Researcher: The target is a corrinoid adenosyltransferase from Bacillota, possibly just one domain of it: MGVMTKTGDHGTTGVSGKRVEKDSLIIETLGVLDELQSSIILVQSENQLDRSTWESLTFDLVRFCSLLAGFEVKDFDALKRIEYLEGEIARCQDVFKGFVYPFDDVRNARLHWLRAIVRRAERQVVRLGKTQELPVGLSVYLNRLSDYVFTRMEFPMK

The starting design is a 64-residue minibinder: SDDFALDFAEDIFEQFKERFPDVDPEEVEEVAELMQEAQKNNDKDYAYNFLKPLFKVVYDFISR

Here is the predicted structure of the unmutated complex.
């Protein structure tokens, strides 16, 4: 009969020094952004939308997470990424007029779900921003990302 | 690209080691092995295999 020994178990939070509620809020925010990255991967893998574009979105989020965690990030211009999203949104303005709830379209339903995940991440980031300085462009990026995701839906023309 | 993801992952790992020089090698061993595998395969999918575990370790250290 074997006994499982949990030496060095990292599944339990060990408090080294003092408990900091502020750190718990940043951990929650990083978790939400990680969930968003996973959600982007899921939607891309299920629907084969545009691998290079959707991958670049996940790496934008990785860079923002790195900045939030206190790392330096080279060669990342968040404002240019926001401009990219704004350009794509502008090119697809007609999609905002034709929205139909996607009860019979799993692809659009996933994009609608993903948009909700982005919007929840934006709310969490705004909460964090009340207690600490945010990476430049993070909240605006998430705001634009939710609209960008919406523009990837496809609705019947007639 | 593949090169960007690996370069980024290496840079973050080096910064992590500088920021937490006293970290127990066993706590980072899995992450280090994933980094070595990503370098060996030079493939962005393997870089993803490194970044998620690294951020999990970083999250744990931030919460201390």
């Amino acid at each position: 009969m074997g006994v499982m020994t949990k030496t060095g178990d990292h599944g339990t939070t060990g408090v080294s020094g003092k408990r900091v509620e502020k750190d718990s809020l940043i951990i929650e925010t990083l978790g939400v952004l990680d969930e968003l990255q996973s959600s982007i991967i899921l939607v891309q893998s299920e629907n084969q939308l545009d691998r290079s574009t959707w991958e670049s979105l996940t790496f934008d989020l990785v860079r923002f997470c790195s900045l939030l965690a206190g790392f330096e990030v080279k060669d990342f211009d968040a404002l240019k990424r926001i401009e990219y999203l704004e350009g794509e949104i502008a090119r697809c303005q007609d999609v905002f007029k034709g929205f139909v709830y996607p009860f019979d379209d799993v692809r659009n339903a996933r994009l609608h779900w993903l948009r909700a995940i982005v919007r929840r991440a934006e709310r969490q980031v705004v909460r964090l921003g009340k207690t600490q300085e945010l990476p430049v462009g993070l909240s605006v990026y998430l705001n634009r990302l939710s609209d960008y995701v919406f523009t990837r839906m496809e609705f019947p023309m007639k | 690209s593949d090169d960007f993801a690996l370069d980024f992952a290496e840079d973050i790992f080096e910064q992590f080691k500088e920021r937490f020089p006293d970290v127990d090698p066993e706590e980072v061993e899995e992450v280090a092995e994933l980094m070595q595998e990503a370098q060996k395969n030079n493939d962005k999918d393997y870089a993803y295999n490194f970044l998620k575990p690294l951020f999990k370790v970083v999250y744990d250290f931030i919460s201390r």

Where do they meet?

Modeller: Binder helices 1 and 3 cover a helical surface of the target, with hydrophobic I27, L30, F59 and V62 and charged D34, R51, E55 and R63, plus a loop carrying F71 and K74. Every structure and outcome here comes from prediction, and none from measurement.

Researcher: Take that as the working design, and judge each mutant against the best so far. What does D11→M in binder helix 1 do?

Modeller: It is computed to be strongly unfavorable. D11 forms a salt bridge with target K74, which neutral methionine cannot replace. The mutant has no reliable docked position, so blaming that lost pairing is an inference.

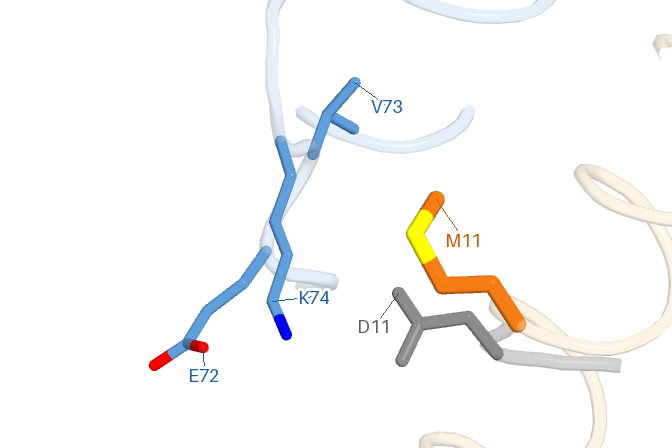
D11→M near target E72, V73 and K74, with the old side chain gray, the new one orange and target residues blue. Each close-up shows one of several predicted models, with close polar atoms joined by dashes; the text goes by what most predictions agree on, which may be fewer bonds.

Researcher: And K44→T, in helix 3?

Modeller: That is computed to be favorable, and it enters the working design. The salt bridge to target E55 disappears, threonine finds no lasting partner, and binder Y48 loses its hydrogen bond to target T58. These contacts don't explain the gain.

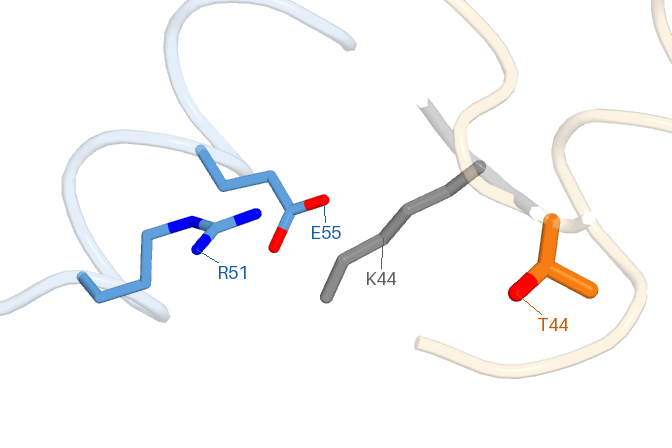
K44→T beside target R51 and E55.

Researcher: What about I12→L in helix 1?

Modeller: The change is computed to be unfavorable. Both isomers touch target F71, but binder F4 and A5 leave target F59 while A47 reaches it. Leucine's different branching may alter how the helix sits.

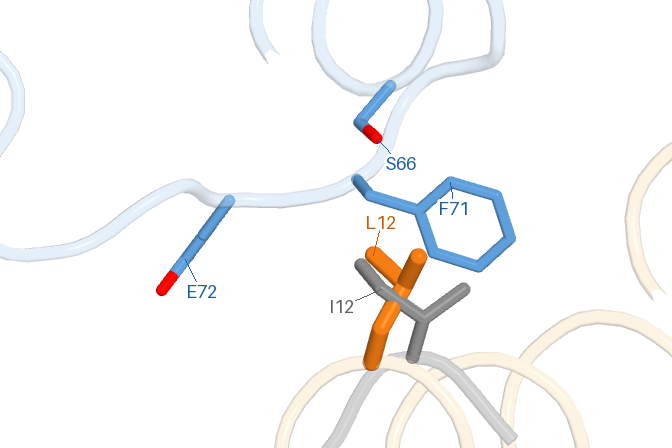
I12→L near target S66, F71 and E72.

Researcher: Suppose K52→R in helix 3 comes with R64→M at the binder's tail.

Modeller: The pair is computed to be strongly unfavorable, and no dependable complex emerges. K52 pairs with target D34, whereas R64 has no regular partner. Arginine might fit the lysine's site poorly despite its matching charge, but neither change is isolated.

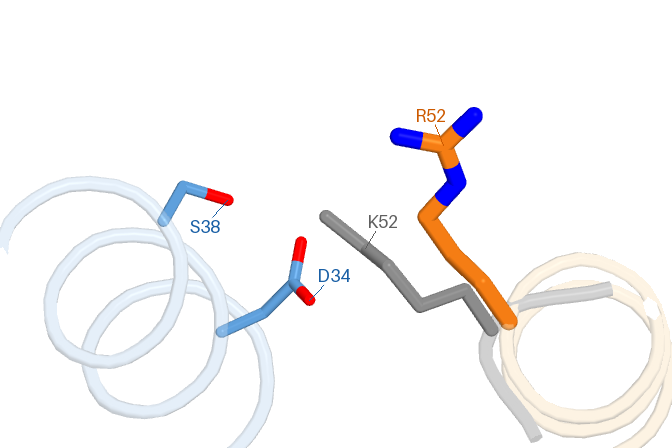
K52→R near target D34 and S38, with the mutant laid onto the earlier design's pose.

Researcher: How about A5→E in helix 1 with K52→W?

Modeller: Together they are computed to be unfavorable. E5 stays against target F59 and adds a salt bridge to R63. W52 lies on target L30 and D34 but cannot supply lysine's charge pairing, a plausible cost. The binder also shifts, and its F4 leaves target F59.

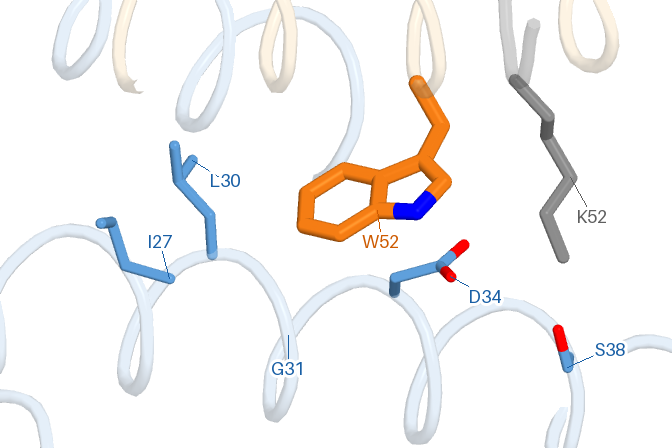
K52→W near target I27, L30, G31, D34 and S38.

Researcher: And V58→W with S63→W, both in helix 3?

Modeller: This mutant is computed to be unfavorable. W58 extends valine's contact with target F71 to L30 and A69, and W63 reaches target I27, where serine has no firm hold. The binder moves, suggesting that the bulky rings fit only by displacing it.

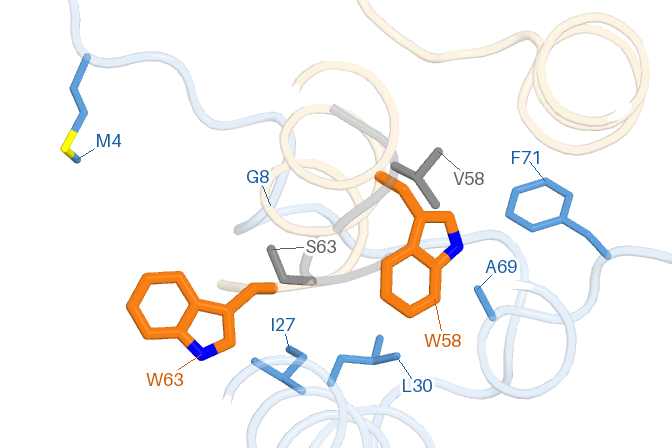
S63→W and V58→W near target I27, L30, A69 and F71.

Researcher: What of F4→E in helix 1, with Y48→F and L51→F in helix 3?

Modeller: The combination is computed to be favorable and is carried forward. E4 keeps touching target F59 and turns packing against R63 into a salt bridge. Position 48 trades target I41 for E55, T58, F59 and V62, while F51 settles on V62, which leucine only grazes. Fuller hydrophobic coverage and charge pairing could both help, though the credit can't be divided.

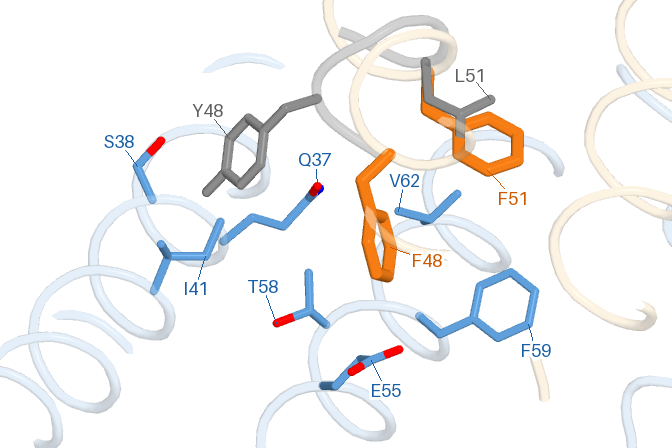
Y48→F and L51→F near target I41, E55, T58, F59 and V62.

Researcher: What happens with L54→M and Y59→R, in helix 3?

Modeller: They are computed to be favorable, so the working design takes both. Flexible M54 reaches target F71, which leucine does not hold, while binder V58 lets go of it. Position 59 moves from target I27 to L30, apparently using arginine's hydrocarbon stem. Binder K52 also gains a hydrogen bond to the backbone of target D34. Either change could be responsible.

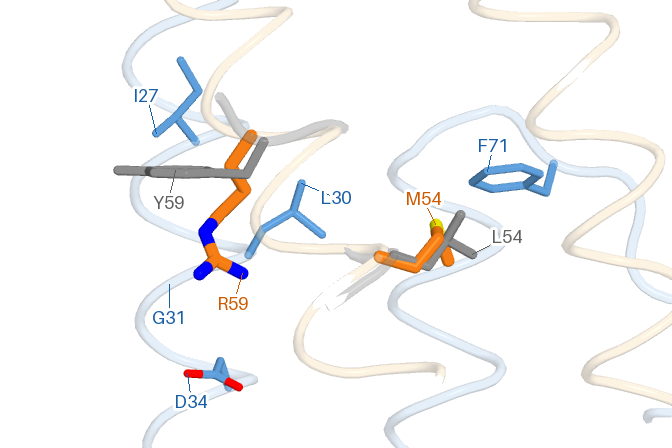
Y59→R and L54→M near target I27, L30, D34 and F71.

Researcher: And A47→L, on the same helix?

Modeller: Leucine is computed to be favorable and stays. Alanine has no consistent contact, whereas the longer side chain reaches target F59. Covering that ring seems to outweigh losing the salt bridge between binder E4 and target R63.

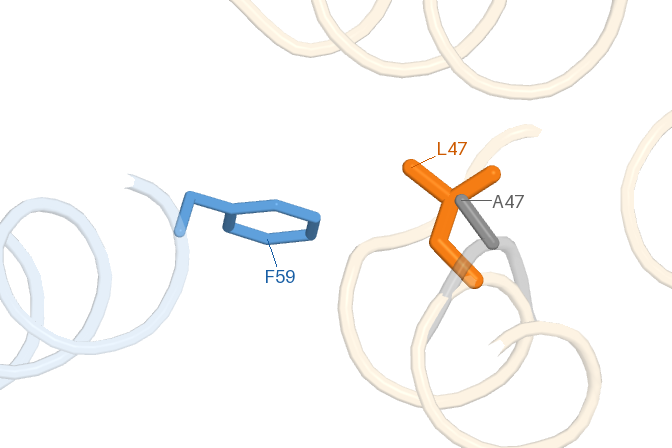
A47→L beside target F59.

Researcher: What does I62→E do near that helix's end?

Modeller: It is computed to be strongly unfavorable. Isoleucine rests against target D23 and I27; glutamate merely brushes the target's R19 and D23. The binder shifts, and its own R19 and F20 come off target F71. An acid probably suits neither the hydrophobic I27 nor the acidic D23.

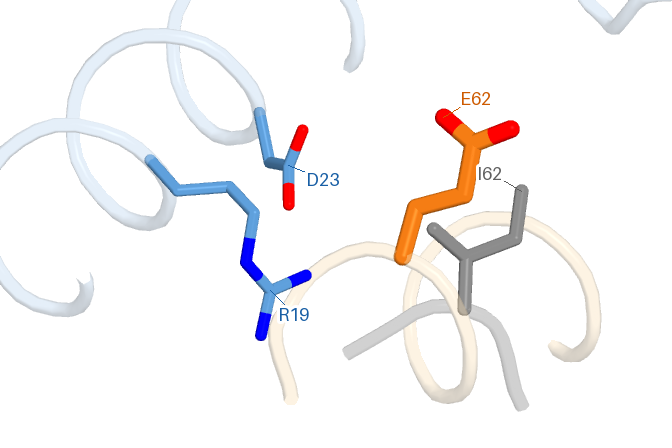
I62→E near target R19 and D23, with the old binder laid onto the new pose.

Researcher: How does F16→M in helix 1 fare?

Modeller: Methionine there is computed to be strongly unfavorable. It still touches target F71, but binder R19 loses that ring, and binder T44 and L47 lose target F59, despite some new packing elsewhere. Phenylalanine's rigid ring may organize the interface in a way a flexible chain cannot.

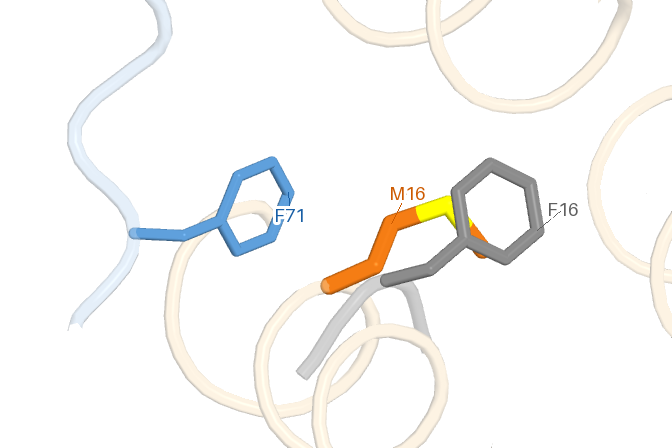
F16→M beside target F71.

Researcher: Consider A5→I with D45→K in helix 3.

Modeller: That pairing is computed to be unfavorable. I5 touches target F59 just as alanine does, but K45 forfeits the salt bridge to target R51. Although binder E4 regains its bridge to target R63, placing a positive charge near R51 is the likelier problem.

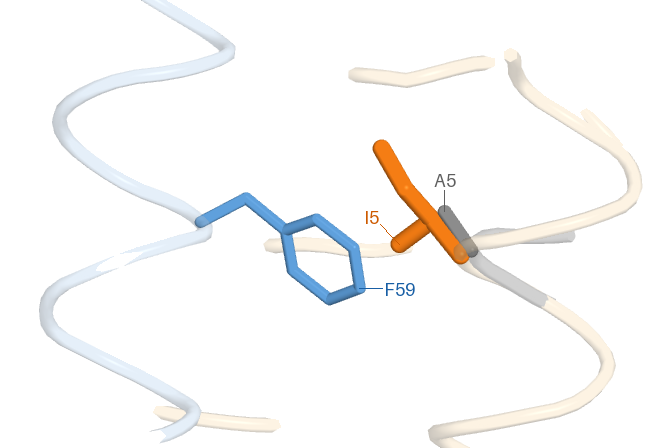
A5→I beside target F59.

Researcher: And A5→I with P53→K in helix 3?

Modeller: This version is computed to be favorable and becomes the working design. I5 offers target F59 a larger hydrophobic surface, binder L47 withdraws from it, and binder F48 gains target Q37 and I41. Neither residue at 53 holds the target, though removing proline may steady the helix. The contrast points to D45→K as the previous mutant's liability, without showing that I5 helps alone.

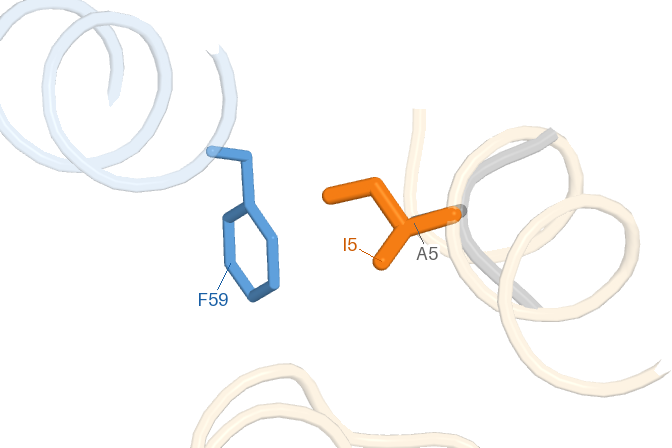
A5→I beside target F59.

Researcher: What about F16→Y with F55→L in helix 3?

Modeller: The two are computed to be unfavorable. Y16 keeps target F71, though binder R19 loses it. F55 covers target C65 and S66, while leucine retains only C65. Either the added hydroxyl or the smaller side chain could spoil the fit.

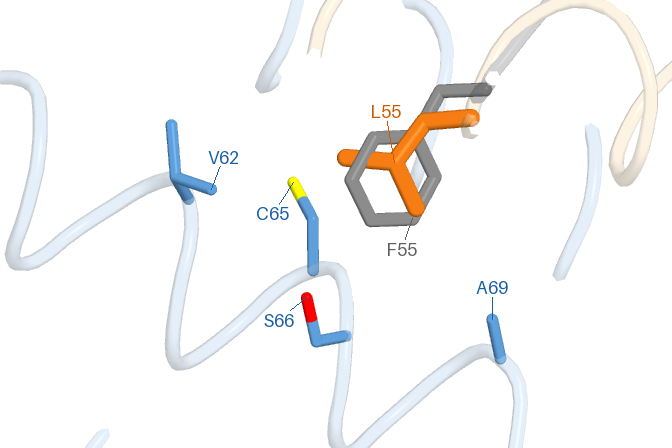
F55→L near target V62, C65, S66 and A69.

Researcher: And F48→A alone?

Modeller: Removing the ring is computed to be unfavorable. F48 spans target Q37, I41, T58, F59 and V62, whereas alanine scarcely reaches F59. That presumably leaves a largely hydrophobic hollow unfilled.

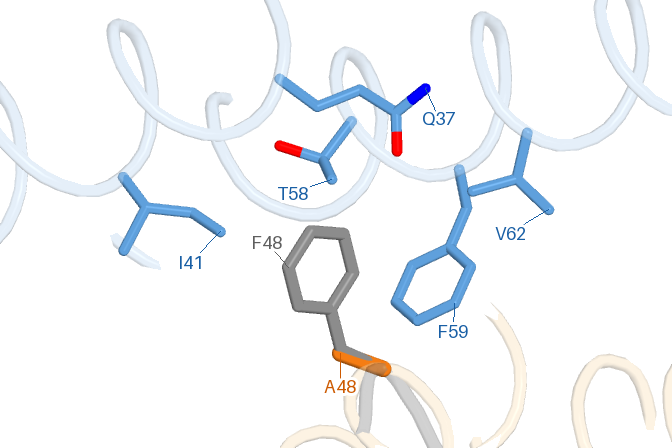
F48→A near target Q37, I41, T58, F59 and V62.

Researcher: Suppose we combine D11→S, F16→Q and R59→K.

Modeller: The result is computed to be strongly unfavorable, and the binder moves. D11 now only skims target E72 and K74, and serine skims just E72. K59 switches from target L30 to I27. Q16 still meets target F71, but binder R19 again loses it. Removing the ring at 16 is a reasonable suspect, given the methionine result, though it isn't isolated here.

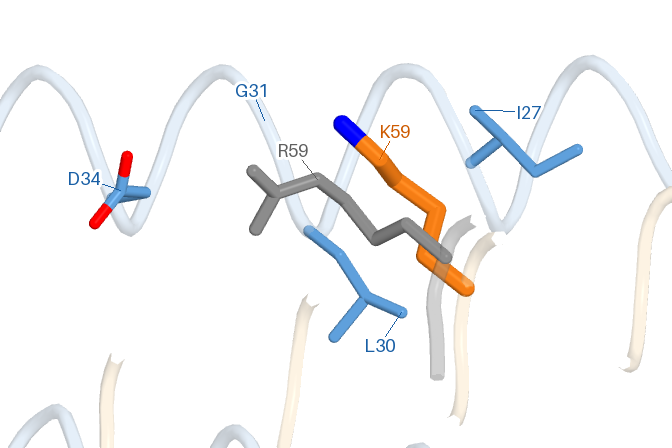
R59→K near target I27, L30, G31 and D34.

Researcher: What of F8→Q and I12→M in helix 1, with F48→Y?

Modeller: These are computed to be unfavorable. Q8 gives up packing on target V62 and V73 while adding hydrogen bonds to R63 and the K74 backbone. M12 leaves target F71 for S66 and V73. Y48 keeps its contacts and hydrogen-bonds to target Q37, while binder E4 approaches the like-charged target D75. The new polar bonds apparently fail to repay the lost hydrophobic fit.

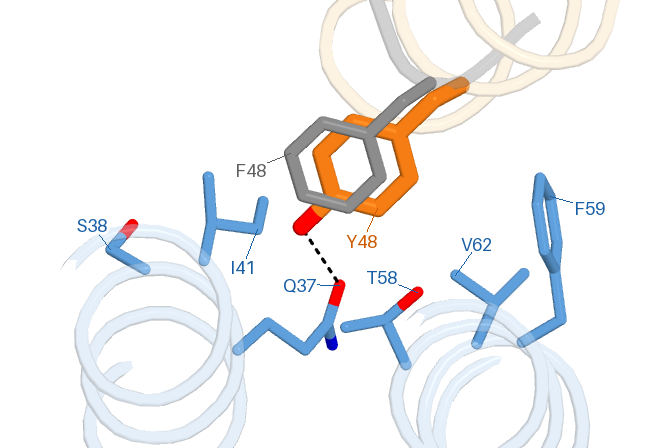
F48→Y near target Q37, I41, T58, F59 and V62.

Researcher: And R19→K, in binder helix 1?

Modeller: It is computed to be about neutral, so arginine stays. R19 touches target F71, hydrogen-bonds to the G70 backbone and forms a salt bridge with E72. Lysine just lies against G70 and F71, suggesting that the long stem matters more than those polar bonds.

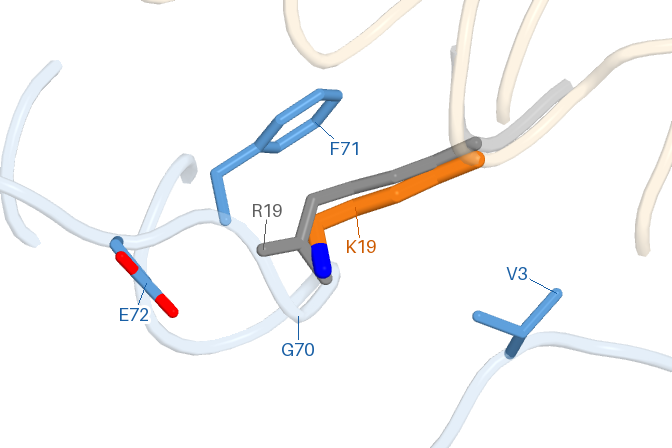
R19→K near target G70, F71 and E72.

Researcher: What does F55→Y do?

Modeller: The added hydroxyl is computed to be unfavorable. Tyrosine hydrogen-bonds to target S66 and touches F71, but abandons C65, and binder I62 loses target D23. As with leucine, this site seems to prefer phenylalanine's fit across both C65 and S66.

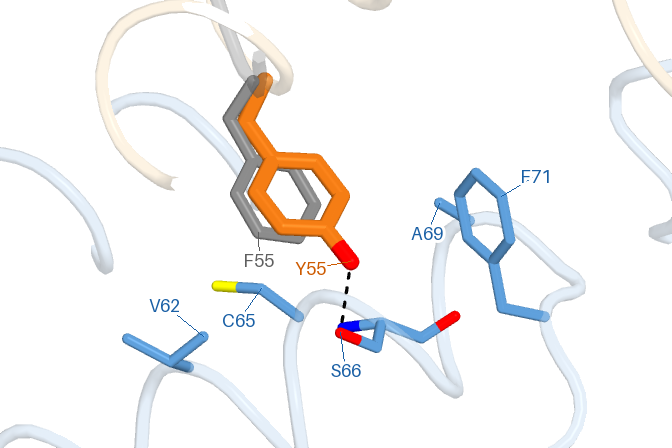
F55→Y near target V62, C65, S66, A69 and F71.

Researcher: Which design is best overall?

Modeller: The one carrying F4→E, A5→I, K44→T, A47→L, Y48→F, L51→F, P53→K, L54→M and Y59→R. It is computed to be far more favorable than the start, with a confidently predicted interface: SDDEILDFAEDIFEQFKERFPDVDPEEVEEVAELMQEAQKNNDTDYLFNFFKKMFKVVRDFISR

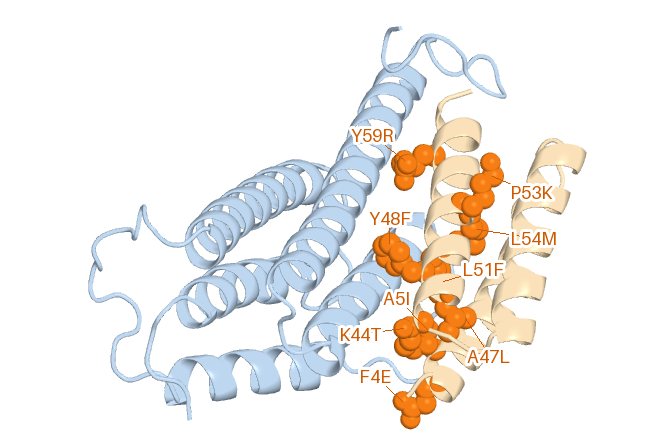
The whole final complex, with the target pale blue, the binder pale orange and side chains that differ from the start as orange spheres.

Researcher: So what does this target want from a binder?

Modeller: The predictions favor close hydrophobic coverage. Target F71 is surrounded by binder I12, F16, F20, M54 and the stems of Q15 and R19, with phenylalanine preferred at 16 and isoleucine at 12. The patch around target F59 and V62 takes binder I5, F8, F48 and F51, with the clearest evidence for the large ring at 48. Binder F55 suits target C65 and S66, and I62 suits target I27.

Around that packing, they favor an acid at binder 45 facing target R51 and lysine at 52 facing target D34, though both inferences rest on combined changes. Position 19 accepts arginine or lysine, and threonine at 44 does better than lysine despite the lost salt bridge. The predictions argue against methionine at 11, an acid at 62, paired tryptophans at 58 and 63, and trading well-fitted hydrophobic contacts for extra hydrogen bonds.